Mutating a nanobody against a Flavobacteriaceae regulator of ribonuclease activity B domain-containing protein

Target: MNSNLENIENIFKQMSKDNWDINNELKWEFTFFDKRKSKLKKIASHLKKEYKFNTKEIEKSELGDWKLEVFKKEILNPNELHQINLKLNHLANSIGIELFDGWSVEKINDF

Starting nanobody, numbered sequentially like the target: QVQLQESGGGLVQPGGSLRLSCAASGTIYIRFPGGWYRQAPGKERELVASIYISGRTSYAESVEGRFTISRDNVKNTLYLQMNSLKPEDTAMYYCRDERRGSWGQGTQVTVSS

The two are predicted to dock like this:
């Protein structure tokens, strides 16, 4: 996964224009894929213990690989998100995770 | 719950182009993972194109170079640009939210001389 601070900053500007409340908590999600469930269990345990992520059940995708989603509810600015992406990318590489797919974000409240 | 609605299908001559859209509503995501699938009569539904959270894309071999998947991250909309259409591209096309596993209702694409 290639994290770019300028791209993140542009997305945050668009989120503000579209009435996202970037000054309050959002649900920040990060996704990993691997053919081996055991690799995903390893990174999930590490992320939960060392970085206080919430981890979702590891699920098999329709393409036959495994998927792990982790999340935090917090306030992030673009640089903080960028630093999380760099850390997760390095951790995934060190464990040998096939793909760190990057970040997504969801509103916690619908209104 | 994510609700999906496809549009943009129709009848087109061989060599023509169409642009499919898939609007996602309900829980609003930024950078949601998505896919386009198709099902021709008497055949199994097959993956045509995927877009990952990162924006990375993948394509079925039969459409690579002719089709382009894209996403408007803020509008929660997936697109499929289909160029150089062939009769064998005739199918019902479905979008899918790969996070939730939700499907749209489909839009018909017919390529006929």
């Amino acid at each position: 996964m290639n994290s770019n601070l300028e791209n993140i900053e542009n997305i945050f500007k668009q989120m503000s224009k579209d009435n996202w409340d970037i000054n309050n908590e959002l649900k920040w999600e990060f996704t990993f894929f691997d053919k081996r469930k055991s690799k995903l269990k390893k990174i999930a345990s590490h992320l939960k213990k060392e970085y206080k992520f919430n981890t979702k059940e590891i699920e098999k995708s329709e393409l036959g690989d495994w998927k792990l989603e982790v999340f935090k509810k917090e306030i992030l600015n673009p640089n903080e998100l960028h630093q999380i992406n760099l850390k997760l990318n390095h951790l995934a590489n060190s464990i040998g995770i096939e793909l760190f797919d990057g970040w997504s974000v969801e509103k916690i409240n619908d209104f | 719950q994510v609700q999906l609605q496809e549009s943009g299908g129709g009848l087109v001559q061989p060599g023509g182009s169409l642009r499919l859209s898939c609007a996602a509503s309900g829980t609003i995501y930024i950078r949601f993972p998505g896919g386009w699938y198709r099902q021709a009569p008497g055949k199994e539904r097959e993956l045509v194109a995927s877009i990952y959270i990162s924006g990375r894309t993948s394509y079925a071999e039969s459409v690579e170079g002719r089709f382009t998947i894209s996403r408007d991250n803020v509008k929660n909309t997936l697109y499929l640009q289909m160029n150089s259409l062939k009769p064998e591209d005739t199918a019902m096309y479905y979008c899918r939210d790969e996070r939730r596993g939700s499907w749209g209702q489909g839009t018909q694409v017919t390529v006929s001389s």

All structures and binding changes here are computed by a model, not measured.

Round 1. What does P33R + R99S, in CDR1 and CDR3, do to the starting design?

Prediction: Affinity is essentially unchanged, so neither mutation is kept. Binder Ser99 gives up arginine's salt bridges to target Glu29 and Glu69 and its hydrogen bond to Ser104. Binder Arg33 only grazes target Phe33 and Leu63, where proline made no lasting contact. Opposing effects could be cancelling.

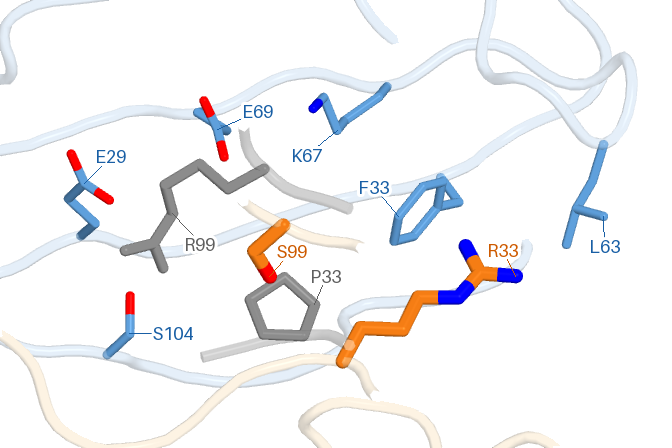
P33R + R99S near target Glu29, Phe33 and Glu69, with old side chains gray, new ones orange and target residues blue. Here and below, any dashes link polar atoms that lie close in one sampled model; a bond that most other predictions lack is treated as absent in the text.

Round 2. What if P33R is paired with I28T, also in CDR1?

Prediction: The pair is computed to be favorable and becomes the current lead. Binder Ile28 only skimmed the target, whereas Thr28 forms a backbone-to-backbone hydrogen bond with target Lys107. Binder Arg33 now rests against target Phe33, despite the like charge of Lys67 nearby. Either mutation could supply the gain.

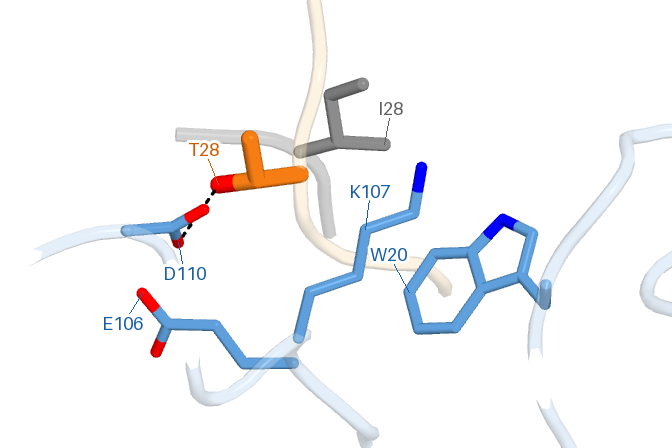
I28T beside target Trp20, Glu106 and Lys107.

Round 3. How does R31F in CDR1 fare?

Prediction: Affinity falls, and the mutation is dropped. Binder Arg31 hydrogen-bonds to the backbone of target Trp103 and lies against Trp103 and Ser104. Phenylalanine touches target Ile11 and Trp103 but has no side-chain donor, suggesting that hydrophobic contact cannot replace the bond.

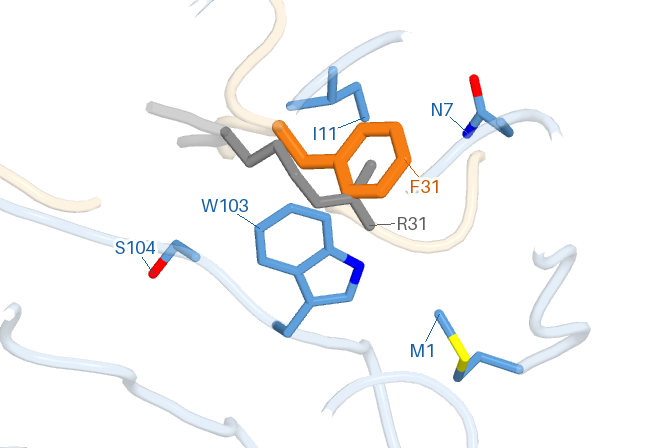
R31F with target Ile11, Trp103 and Ser104.

Round 4. What follows from S54R + R100K, in CDR2 and CDR3?

Prediction: The variant scores far below the current lead and is discarded. In the lead, binder Ser54 grips target Asp101 through backbone and side-chain hydrogen bonds, and binder Arg100 pairs with target Glu106. The variant cannot be placed reliably on the target, so its contacts are unknown. A long arginine may not fit where serine sits.

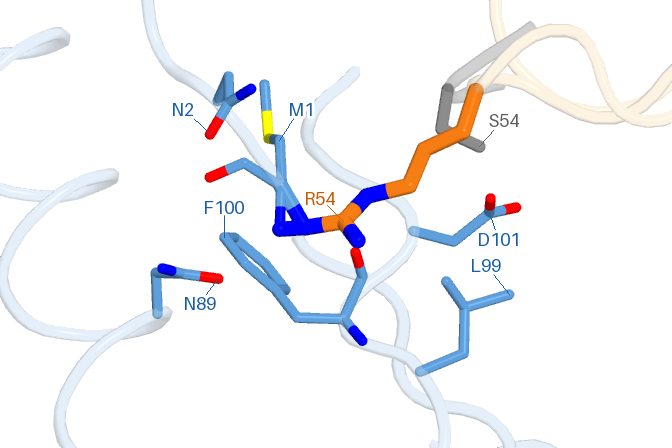
S54R near target Leu99, Phe100 and Asp101.

Round 5. How does reversing a CDR3 charge with R96E affect binding?

Prediction: Affinity holds about level, and the lead stands. Binder Arg96 only brushes target Glu62 in the lead, and glutamate makes no persistent contact. Elsewhere, binder Phe32 gains contact with target Glu29 and Ser104, while binder Arg33 leaves target Phe33. The positive charge at 96 appears dispensable.

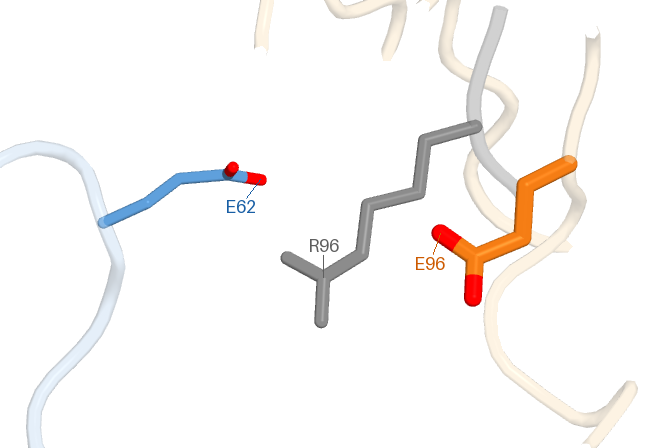
R96E and target Glu62.

Round 6. What happens when Y29S shrinks a CDR1 side chain?

Prediction: The mutation is computed to be unfavorable and is set aside. Binder Tyr29 lies against target Glu106, whereas serine hardly reaches Trp20, Val105 or Glu106. The ring's broad contact surface is probably what is missed.

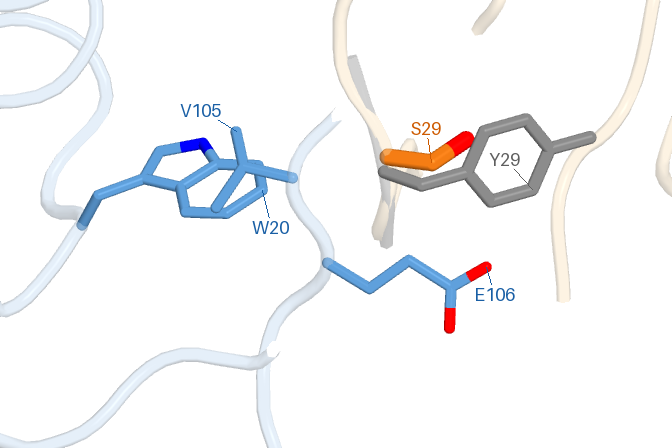
Y29S beside target Trp20, Val105 and Glu106.

Round 7. What does R100K do alone?

Prediction: The variant scores about even with the current lead, which stays. Binder Lys100 keeps arginine's salt bridge to target Glu106, so either cation seems to serve. This points to S54R as the likely cause of the drop in round 4.

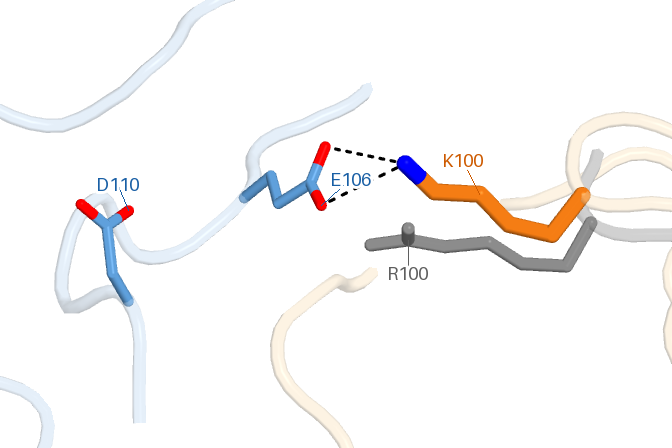
R100K with target Glu106 and Asp110.

Round 8. How does R96H compare with the current lead?

Prediction: It scores below the lead and is not kept. At binder position 96, histidine and arginine alike make only glancing contact with target Glu62. The contacts do not explain the loss, and removal of positive charge is an unlikely cause, since glutamate was tolerated.

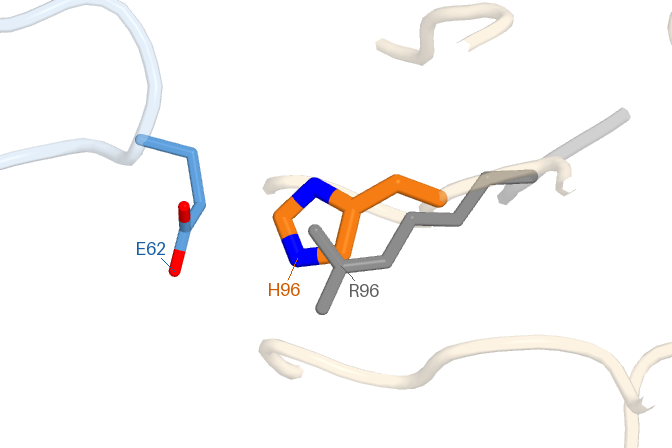
R96H and target Glu62.

Round 9. What is the effect of Y29E?

Prediction: It is expected to weaken binding, so tyrosine stays. Binder Glu29 hydrogen-bonds to target Ser104, but it loses the ring's contact with Glu106 and approaches the target's own Glu29. Binder Ile30 also slips off target Val105. Repulsion may add to the cost of losing the ring, which serine suffered too.

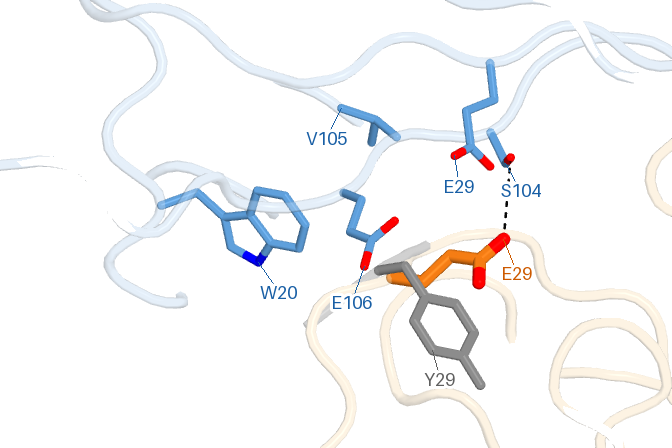
Y29E among target Glu29, Ser104 and Glu106.

Round 10. Where does I53S in CDR2 leave the design?

Prediction: Affinity falls steeply, and the mutation is dropped. Binder residue 53 keeps its backbone hydrogen bond to target Asp101, so the contacts offer no clear explanation. Isoleucine's nonpolar bulk may shield that bond or support the loop.

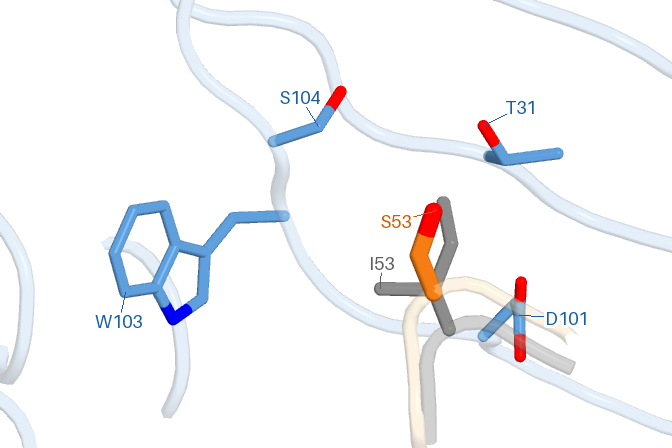
I53S near target Thr31, Asp101 and Trp103.

Round 11. What comes of R99Y in CDR3?

Prediction: The variant scores below the current lead and is left behind. Binder Arg99 forms salt bridges with target Glu29 and Glu106 and a hydrogen bond with Ser104, while tyrosine merely grazes Glu69. A cation suits this acidic patch. Yet serine lost such bonds in round 1 with no net cost, alongside P33R, so poor fit of the ring may also matter.

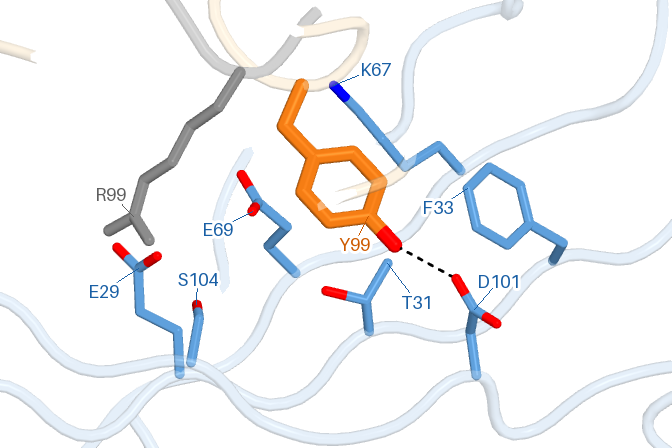
R99Y with target Glu29, Glu69 and Ser104.

Round 12. How does R31Y + S50N, in CDR1 and CDR2, fare?

Prediction: The pair is computed to be unfavorable, and neither is kept. Like phenylalanine, binder Tyr31 touches target Ile11 and Trp103 without arginine's hydrogen bond. The backbone bonds from binder Thr28 and Ile30 to target Lys107 and Val105 also disappear. Binder Asn50, like serine, scarcely meets target Leu63, which makes R31Y the likelier cause, though it is not tested alone.

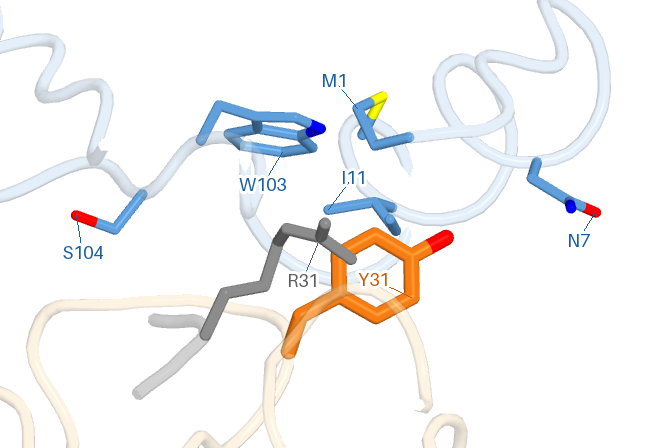
R31Y near target Ile11, Trp103 and Ser104.

Round 13. What does E98L in CDR3 change?

Prediction: Affinity rises, and this variant becomes the current lead. Binder Glu98 sat close to target Glu62, acid against acid. Leucine removes that pairing and settles against target Glu62 and Leu63. Binder Ser50 also meets target Leu63, and binder Tyr52 gains a hydrogen bond to target Asp65. Relieved repulsion and added packing plausibly both help.

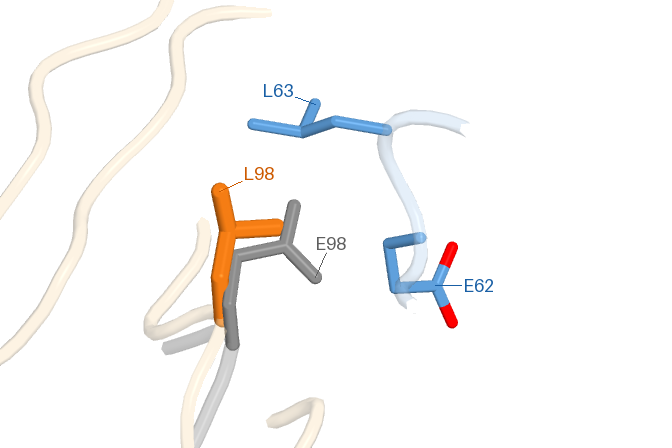
E98L beside target Glu62 and Leu63.

Round 14. What happens with I53N?

Prediction: It is expected to weaken binding, so isoleucine stays. Binder Asn53 retains the backbone bond and packing with target Asp101, though binder Leu98 loses touch with target Leu63. The local contacts explain little, but the two polar replacements together suggest a preference for a nonpolar side chain.

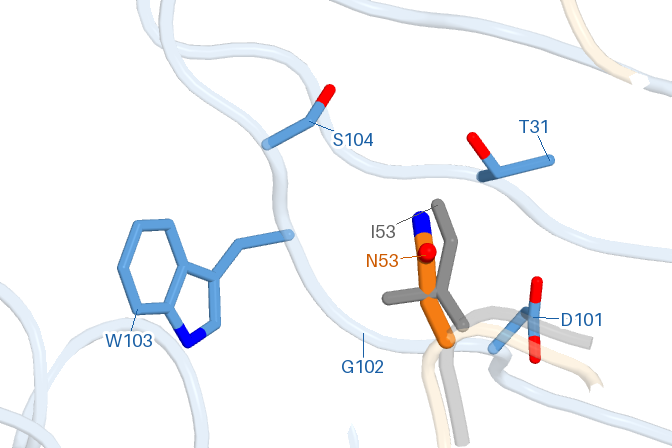
I53N near target Asp101, Gly102 and Trp103.

Round 15. What is the result of I30T + I53V, in CDR1 and CDR2?

Prediction: The pair scores far below the current lead and is discarded. Binder Ile30 nestles against target Met15 and Val105 and bonds to the Val105 backbone, whereas threonine touches only Ser104. Binder Tyr29 shifts from target Glu106 to Ile11 and Met15, and binder Thr28 loses its bond to target Lys107. Binder Val53 keeps isoleucine's contacts with target Asp101. Loss of a hydrophobic anchor at 30 may displace CDR1, though valine could share the blame.

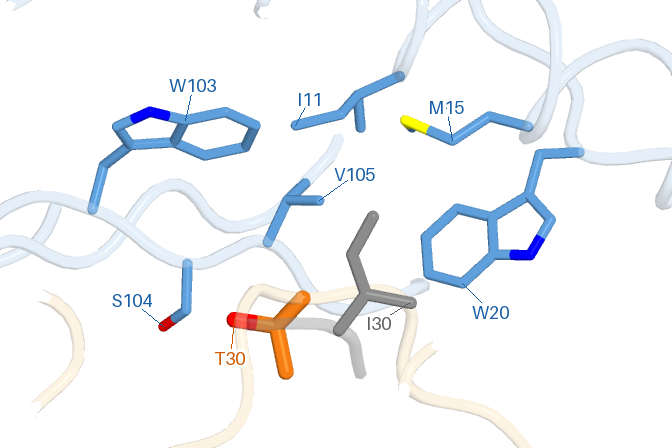
I30T among target Met15, Ser104 and Val105.

Round 16. How does Y52R in CDR2 affect the design?

Prediction: It is computed to strengthen binding and becomes the current lead. Binder Tyr52 lay against target Phe33, Leu63, Leu99 and Asp101 and hydrogen-bonded to Asp65. Arginine keeps that packing except at Leu99, hydrogen-bonds to Ser61 and forms salt bridges with Glu62 and Asp65. Its long stem and charged tip seem to suit a hydrophobic surface edged with acids.

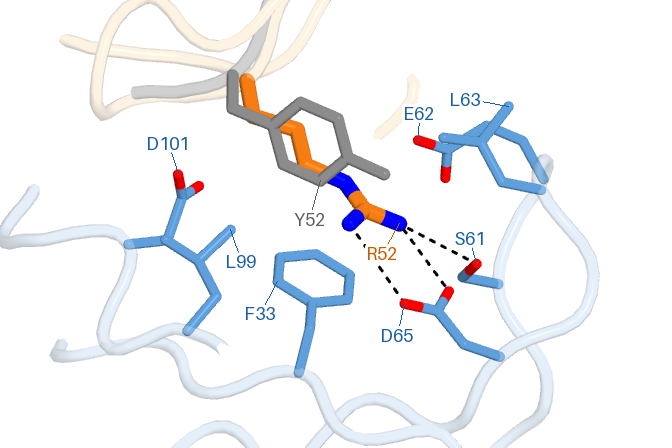
Y52R with target Phe33, Ser61, Glu62, Leu63 and Asp65.

The best design overall carries I28T + P33R + Y52R + E98L. It scores far above the start, with a confidently modelled interface.

Final sequence: QVQLQESGGGLVQPGGSLRLSCAASGTTYIRFRGGWYRQAPGKERELVASIRISGRTSYAESVEGRFTISRDNVKNTLYLQMNSLKPEDTAMYYCRDLRRGSWGQGTQVTVSS

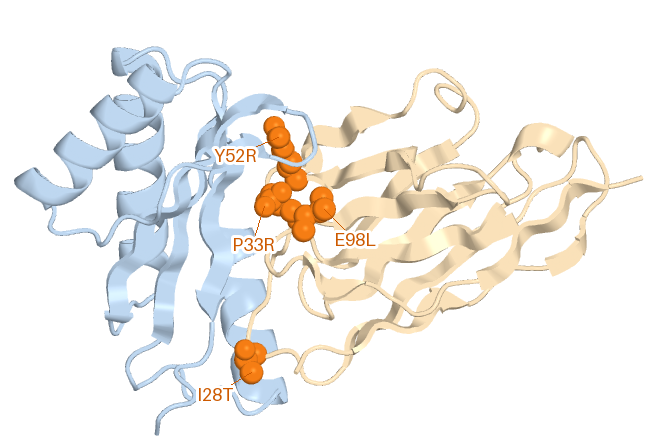
The final complex, with the target pale blue, the binder pale orange and the changed side chains as orange spheres.

The predictions favor a binder that hydrogen-bonds along the target stretch from Asp101 to Lys107. In CDR1, Thr28 and Ile30 pair with the backbones of target Lys107 and Val105. Binder position 29 prefers a large ring against target Glu106, 30 apparently a hydrophobic side chain against Met15 and Val105, and 31 an arginine that bonds to the Trp103 backbone. In CDR2, nonpolar Ile53 and small Ser54 hold target Asp101.

Around this core, the predictions favor positive side chains facing the target's acids: binder Arg52 at Glu62 and Asp65, Arg99 at Glu29 and Glu106, and arginine or lysine at 100 against Glu106. Binder Arg33 also reaches target Glu62, though its separate contribution is unknown, and leucine suits position 98. They disfavor acids at binder positions 29 and 98, aromatic rings at 31 and 99, polar residues at 53, histidine at 96 and, probably, threonine at 30 and bulk at 54.